The target is a DUF7683 domain-containing protein from Enterobacteriaceae, and the sequence shown may be one domain of it. The site lies mostly on its β-strands and neighbouring loops, where hydrophobic side chains are mixed with serines and acidic residues.

Target sequence: MIVYSIDVYSKTDELLLYEIIISQRNVAALYDIMGISDEDEADFSHGIGVYNINEKQARLLEKLIGKIFYSEDLIFQLSGGEL

The binder is a nanobody (VHH), starting from this sequence: QVQLQESGGGLVQPGGSLRLSCAASGFTVSGYSMSWVRQAPGEGREWVSYITFGNGDTYYADSVKGRFTIARDNVKNTLYLLMDSLKSDDTAVYYCARRDPPKLGQPRAPREPVWGQGTQVTVSS

Predicted complex (target, then binder):
Amino acid sequence: MIVYSIDVYSKTDELLLYEIIISQRNVAALYDIMGISDEDEADFSHGIGVYNINEKQARLLEKLIGKIFYSEDLIFQLSGGEL
Amino acid sequence: QVQLQESGGGLVQPGGSLRLSCAASGFTVSGYSMSWVRQAPGEGREWVSYITFGNGDTYYADSVKGRFTIARDNVKNTLYLLMDSLKSDDTAVYYCARRDPPKLGQPRAPREPVWGQGTQVTVSS
């Protein structure tokens, strides 16, 4: 089973600061928000790859998960992995 | 050597409670996001709960929300799952797991997650 997260990094040292776990009921909406092409759908569904989250996508993700997290001082990526 | 060892499972009646433990060695539980997952007979693995590294934010599957609590004890380097109001649907082998962190611009390493042998929870009258 693949679990997706919003990974939050410091711009200063590029270290992971924290992650926000995406609930399974919200995973289907990630495809449209992140613009996953038909070509990349299989990889994305297996947790393969890492995706930058721009401000527009971050605001959509905030609405999806019900939590405000965006800051221009941080770097956001979406990734998946088992467990 | 990174290792996880689950314990605390058993047979319990519906409505009962259990506390599962996951002793970690070779790493510090507070430095990683940790999870509980379960697998019922003939089914795939279902994630149950997360606790994130550092800040300790907690997440629960809808099926267990309000009944289960994930916690960690940094002194004992141990992860817990406190289970209340148990139902027959909670019958499964329970595993704790360490979530591999990503690095900026890199995917997580393609390897099996670190977990233990599991502990059996059986909810039956």
């Amino acid at each position: 089973m693949i679990v997706y997260s919003i990974d939050v990094y410091s711009k200063t040292d590029e270290l992971l600061l924290y992650e926000i776990i995406i609930s399974q009921r919200n995973v289907a909406a990630l495809y449209d928000i992140m613009g996953i092409s038909d070509e990349d759908e299989a990889d994305f569904s297996h947790g393969i790859g890492v995706y930058n989250i721009n401000e527009k996508q971050a605001r959509l993700l905030e609405k999806l998960i019900g939590k405000i997290f965006y800051s221009e001082d941080l770097i956001f990526q979406l990734s998946g992995g088992e467990l | 050597q990174v290792q996880l060892q689950e314990s605390g499972g058993g047979l319990v009646q519906p409505g009962g409670s259990l506390r599962l433990s996951c002793a970690a060695s070779g790493f510090t539980v507070s430095g990683y996001s940790m999870s509980w997952v379960r697998q019922a007979p003939g089914e795939g693995r279902e994630w149950v709960s997360y606790i994130t590294f550092g800040n300790g934010d907690t997440y629960y599957a809808d099926s267990v929300k309000g009944r289960f609590t994930i916690a960690r004890d940094n002194v004992k380097n141990t992860l817990y799952l406190l289970m209340d109001s148990l139902k027959s649907d909670d019958t499964a082998v329970y595993y704790c797991a360490r979530r591999d962190p990503p690095k900026l611009g890199q995917p997580r390493a393609p390897r099996e997650p670190v977990w233990g042998q599991g502990t059996q929870v059986t909810v039956s009258s």

Nothing here is measured in an experiment: the structures and all changes in binding come from a model. Residues are numbered sequentially along each chain, without an antibody numbering scheme.

At the start, binder Ser33 in CDR1 hydrogen-bonds to target Glu19, while CDR2 lies against target Leu16, Leu17, Tyr18 and Ile21. In CDR3, Arg99 and Arg108 both reach target Ser5 and Glu19, and the framework meets the target's two ends, around Val3 and Leu83. Each trial is compared with the parent sequence, meaning the best design so far.

Trial 1 puts methionine in place of Phe53 in CDR2, and the design is predicted to bind more weakly. The phenylalanine ring rests on target Leu16, Leu17 and Tyr18, whereas methionine only grazes Leu16. Binder Arg99 also loses polar contacts, including its salt bridge to target Glu19. A slender, flexible side chain probably covers this hydrophobic patch less well, and the parent keeps Phe53.

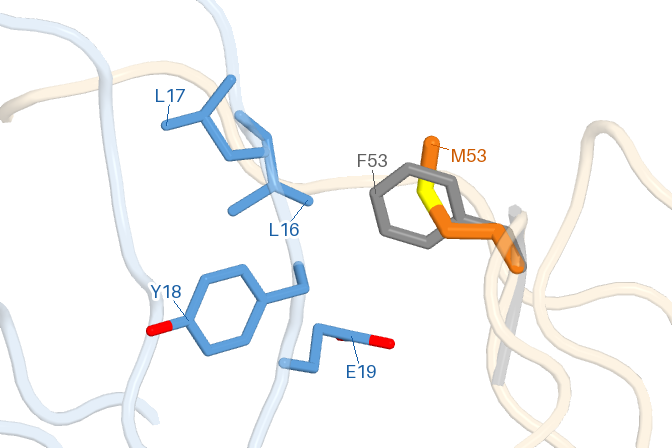
Methionine in place of Phe53 near target Leu16, Leu17 and Tyr18, with the old side chain gray, the new one orange and target residues blue. Dashes in these pictures mark polar contacts in a single prediction; only those that persist from model to model count as bonds in the text.

In trial 2, CDR3 receives asparagine in place of Gly105 and lysine in place of Pro110, and the modelled interaction gets stronger. Asparagine retains glycine's backbone hydrogen bond to target Gln77 and adds one through its side-chain amide. Binder position 110 makes no lasting contact before or after, while binder Pro102 gains packing against target Leu16. The added hydrogen bond is a plausible cause, but the two substitutions are not tested separately. Both enter the parent sequence.

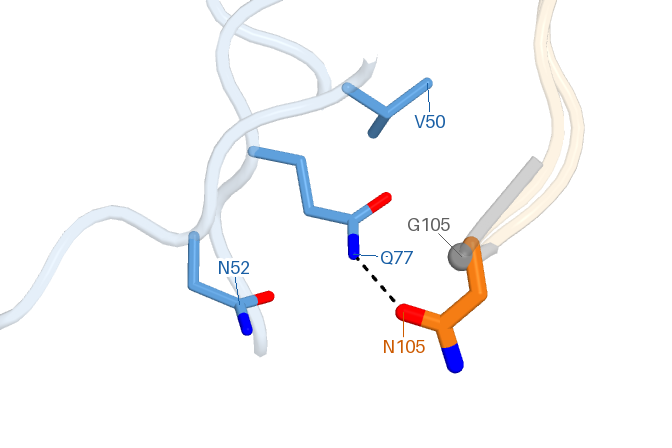
Asparagine in place of Gly105, with target Val50, Asn52 and Gln77.

Trial 3, tryptophan in place of Tyr59 in CDR2, is predicted to be neutral. Either ring lies against target Ile20 and Ile21, although tryptophan loses tyrosine's hydrogen bond to the Ile21 backbone. Other contacts are both gained and lost. The position appears to tolerate another large aromatic residue, but the parent stays as it is.

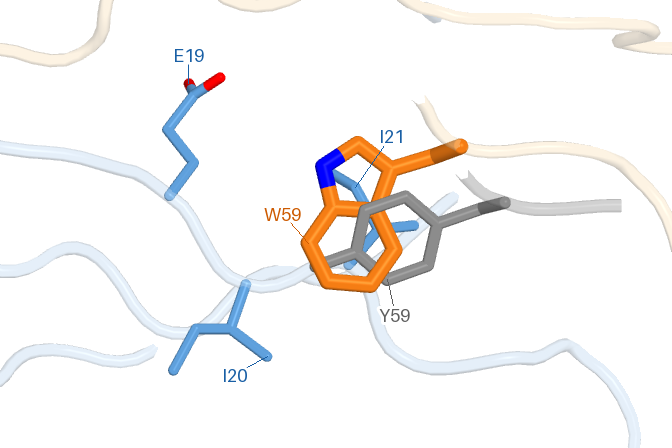
Tryptophan in place of Tyr59, beside target Glu19, Ile20 and Ile21.

With proline in place of Lys103 and lysine in place of Arg108, both in CDR3, the design in trial 4 is predicted to bind far worse. Arg108 hydrogen-bonds to target Ser5 and Ser79 and forms salt bridges with target Asp7 and Glu19. Lysine leaves this cluster and pairs with target Asp43. Arginine's flat guanidinium group can engage several partners across a wider span than lysine's amine, which may explain the loss. However, the backbone hydrogen bond from binder position 103 also moves from target Tyr9 to Gln77, so either substitution could be responsible. Neither is kept.

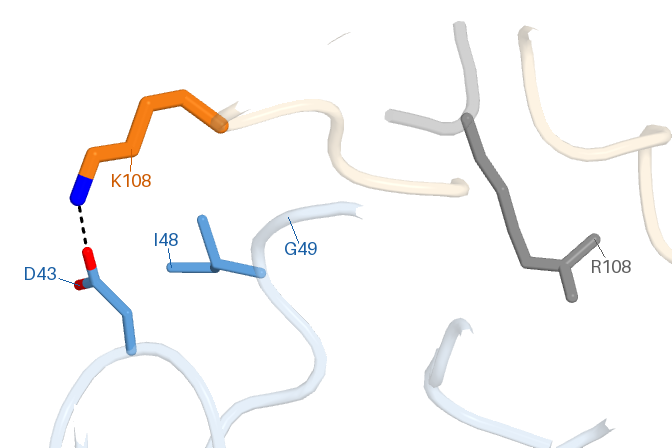
Lysine in place of Arg108 near target Asp43, Ile48 and Gly49, with the old binder laid onto the new pose.

Trial 5 tests isoleucine in place of Ser33 in CDR1, which is predicted to be deleterious. Serine's hydrogen bond to target Glu19 gives way to simple packing. A hydrocarbon side chain cannot donate a hydrogen bond to a carboxylate and is probably a poorer neighbour for it, so Ser33 stays.

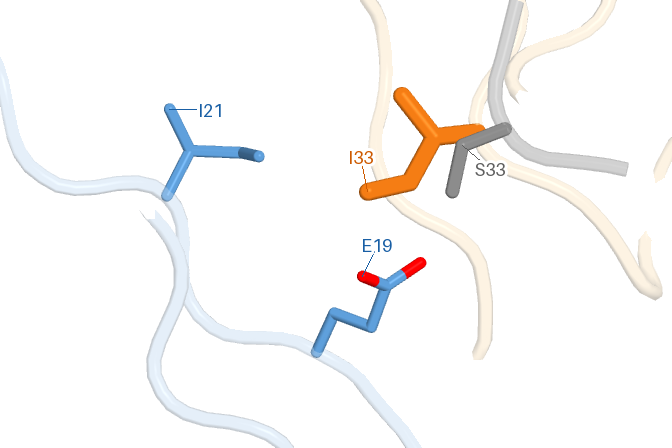
Isoleucine in place of Ser33, with target Glu19 and Ile21.

Trial 6 combines lysine in place of Thr52 in CDR2 with isoleucine in place of Pro102 in CDR3, and the modelled interaction gets much weaker. In the parent, Thr52 only brushes target Glu19 and Ile21, and Pro102 sits against target Asp7 and Leu16. The model cannot place the variant reliably on the target, so there are no new contacts to explain the result. The pair is dropped.

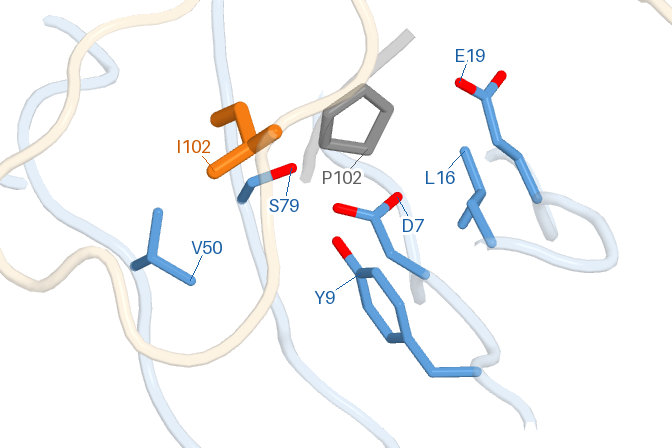
Isoleucine in place of Pro102, with target residues including Asp7, Tyr9 and Leu16.

In trial 7, arginine in place of Lys103 in CDR3 leaves predicted binding about the same. Both residues hydrogen-bond to target Tyr9 through the backbone, a contact that needs no particular side-chain group. The parent retains lysine.

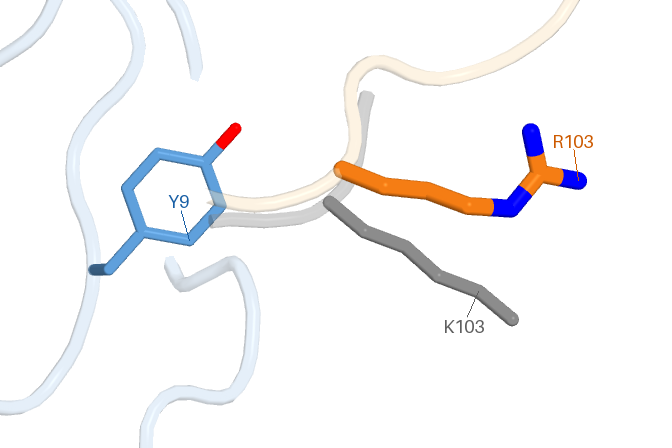
Arginine in place of Lys103, next to target Tyr9.

Trial 8 puts tyrosine in place of Pro102 in CDR3 and is predicted to bind much more weakly. Tyrosine still touches target Leu16 but loses proline's contact with target Asp7, and binder Arg108 loses its hydrogen bond to target Ser79. A compact, rigid proline may help shape this loop, which would also fit trial 6. Pro102 remains.

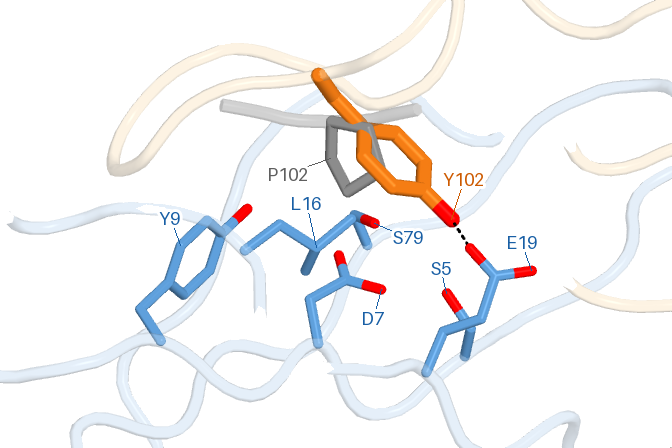
Tyrosine in place of Pro102, with target residues including Asp7, Leu16 and Ser79.

Trial 9 puts tyrosine in place of Pro113 in CDR3 and is predicted to bind more tightly. The larger ring keeps proline's packing against target Glu82 and Leu83 and extends it to Gly81. Contacts also change along the loop: binder Arg108 gains a salt bridge to target Asp43, and binder Ala109 forms a backbone-to-backbone hydrogen bond with target Gly49. Binder Arg111 now engages target Ser5, Asp7, Glu19 and Ser79, the cluster that Arg108 holds in the starting design. The benefit may therefore come from loop rearrangement as well as from the ring itself. Tyr113 joins the parent sequence.

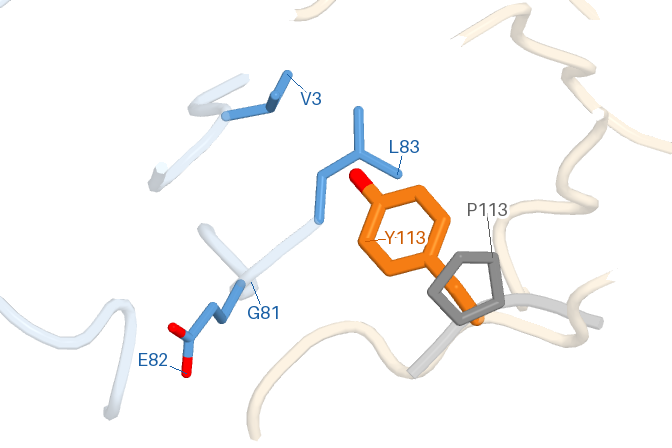
Tyrosine in place of Pro113, with target Val3, Gly81, Glu82 and Leu83.

Proline in place of Leu104 and lysine in place of Arg111, both in CDR3, make up trial 10, which is predicted to bind worse. Proline gives up leucine's packing against target Tyr9, Glu14 and Gln77. Lysine preserves the salt bridges to target Asp7 and Glu19 but not arginine's hydrogen bonds to target Ser5 and Ser79. Keeping the charge thus keeps only part of the network, although the lost leucine contacts could matter just as much. The parent is unchanged.

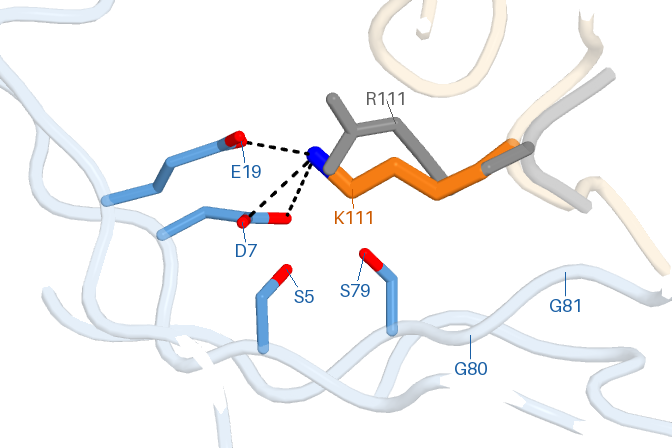
Lysine in place of Arg111, with target residues including Ser5, Asp7, Glu19 and Ser79.

Trial 11 introduces glutamate in place of Ala97 and tyrosine in place of Arg99, at the start of CDR3, and the pair is predicted to be strongly deleterious. Arg99 hydrogen-bonds to target Ser5 and the Val3 backbone and pairs with target Glu19. Tyrosine exchanges all of this for packing against target Leu83. Glutamate loses alanine's slight contact with that leucine and adds negative charge near an acidic target. Either change could be costly, and neither is carried forward.

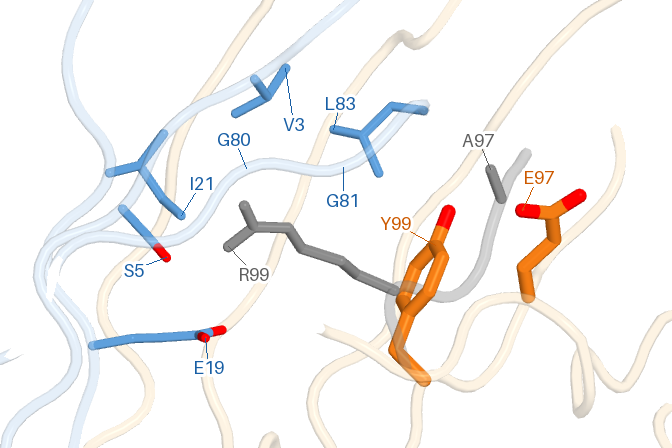
Tyrosine in place of Arg99 and glutamate in place of Ala97, with target residues including Val3, Ser5, Glu19 and Leu83.

In trial 12, CDR2 takes leucine in place of Tyr50 and isoleucine in place of Phe53, a combination predicted to be beneficial. Leucine maintains the contact with target Ile21. Isoleucine still covers target Leu16 and Tyr18, though no longer Leu17 or Glu19, and so holds more of the patch than methionine does in trial 1. In the binder's framework, Trp47 moves from target Met1 and Leu83 to Val3 and Ile21, and Arg45 gains contact with target Leu83. The smaller branched side chains may let the surfaces settle together better, but neither can be credited alone. Both pass into the parent sequence.

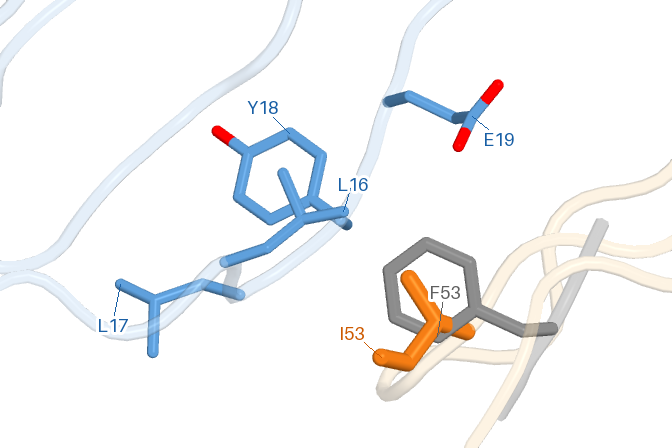
Isoleucine in place of Phe53, with target Leu16, Leu17, Tyr18 and Glu19.

Trial 13 pairs leucine in place of Tyr59 in CDR2 with valine in place of Ala109 in CDR3, and the modelled interaction gets far weaker. Leucine reaches target Ile21 but not Ile20, whereas both tyrosine and tryptophan span the two. Valine loses alanine's backbone hydrogen bond to target Gly49 and only skims Gly49 and Val50. Reduced coverage, a branched residue disturbing the loop, or both may be responsible. The parent keeps Tyr59 and Ala109.

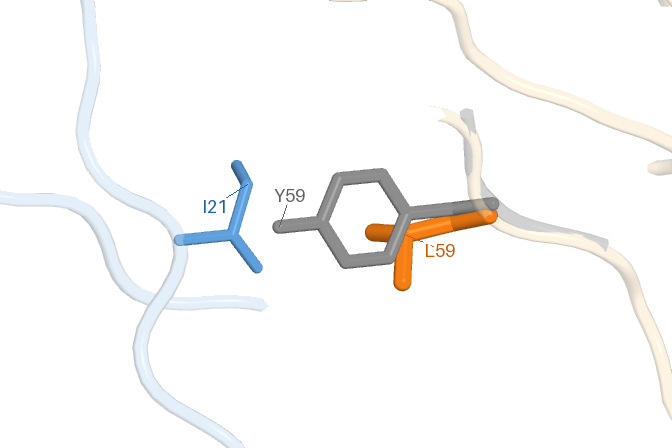
Leucine in place of Tyr59 near target Ile21, with the old binder laid onto the new pose.

With arginine in place of Ser33 in CDR1 and histidine in place of Arg111 in CDR3, the design in trial 14 is predicted to bind much worse. Arg33 replaces serine's hydrogen bond to target Glu19 with a salt bridge. Histidine, shorter than arginine and mostly uncharged, loses the links to target Ser5, Asp7 and Glu19 and makes only glancing contact with target Gly80 and Gly81. The binder also shifts on the target. The new salt bridge apparently cannot offset the lost network, and the bulk of Arg33 may itself contribute. Both substitutions are discarded.

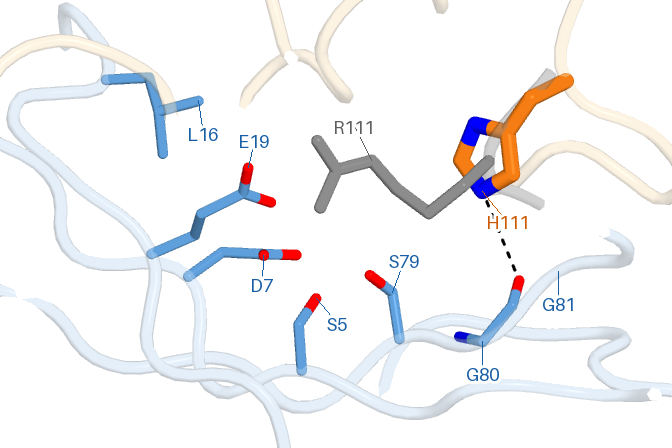
Histidine in place of Arg111, with target residues including Ser5, Asp7, Glu19 and Gly80.

Trial 15 has glutamate in place of Ser33 in CDR1 and glutamine in place of Asn55 in CDR2, and is predicted to bind far more weakly. Where serine offers target Glu19 a hydrogen bond, glutamate sets a second negative charge beside it. Glutamine meanwhile loses asparagine's packing against target Tyr18. Repulsion is a likely contributor, though its share cannot be separated, and the parent takes neither change.

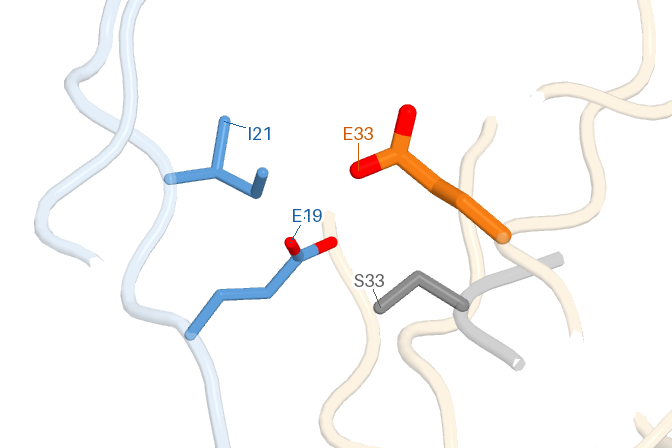
Glutamate in place of Ser33, with target Glu19 and Ile21.

Trial 16, threonine in place of Asp57 in CDR2, is predicted to be neutral. Aspartate's salt bridge to target Lys67 disappears, and threonine finds no stable partner. The bridge probably contributes little, as is common when water competes for the charges. Asp57 is retained.

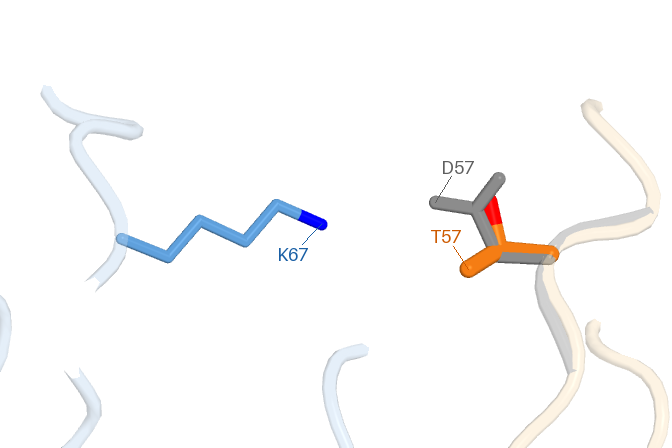
Threonine in place of Asp57, with target Lys67.

The best design overall is the one from trial 12, which carries Leu50, Ile53, Asn105, Lys110 and Tyr113. It is predicted to bind far better than the starting nanobody, and its interface is modelled with confidence.

Final sequence: QVQLQESGGGLVQPGGSLRLSCAASGFTVSGYSMSWVRQAPGEGREWVSLITIGNGDTYYADSVKGRFTIARDNVKNTLYLLMDSLKSDDTAVYYCARRDPPKLNQPRAKREYVWGQGTQVTVSS

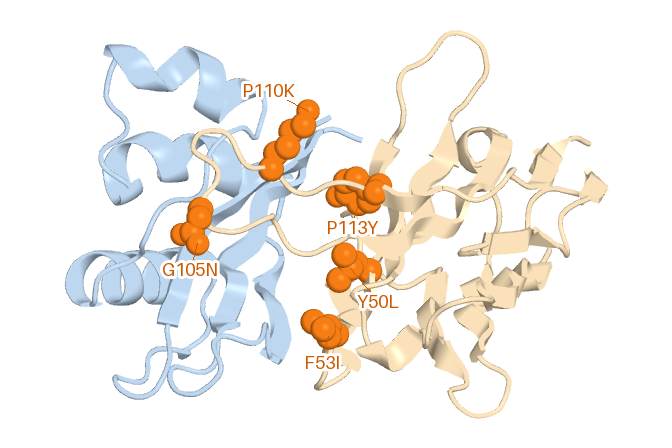
The whole final complex, with the target pale blue, the binder pale orange and the side chains that differ from the start as orange spheres.

For this target, the predictions favor a binder that meets the polar cluster of target Ser5, Asp7 and Glu19 with arginines, here binder Arg99 and Arg111, supported by a small hydrogen-bonding serine at binder position 33. Around that cluster they favor hydrophobic cover: binder Leu50 and Ile53, as a pair, against target Ile21, Leu16 and Tyr18, and an aromatic ring at binder position 59 across target Ile20 and Ile21. Binder Tyr113 joins framework Val37, Arg45 and Trp115 around target Leu83, while framework Trp47 covers target Val3 and Ile21. In CDR3, the predictions also favor keeping Pro102 and, less certainly, the small Ala109, whose backbone bonds to target Gly49. Binder Asn105 and Lys110 are favored together, although the hydrogen bonds to target Gln77 are not among the final contacts.

The predictions argue against a bulky or acidic residue at binder position 33, methionine at 53 and a large residue at 102. They also caution against replacing the interface arginines of CDR3, even with lysine, though each such replacement comes with a second substitution. The binder's salt bridge to target Lys67 and the choice between lysine and arginine at binder position 103 appear to matter little to predicted binding.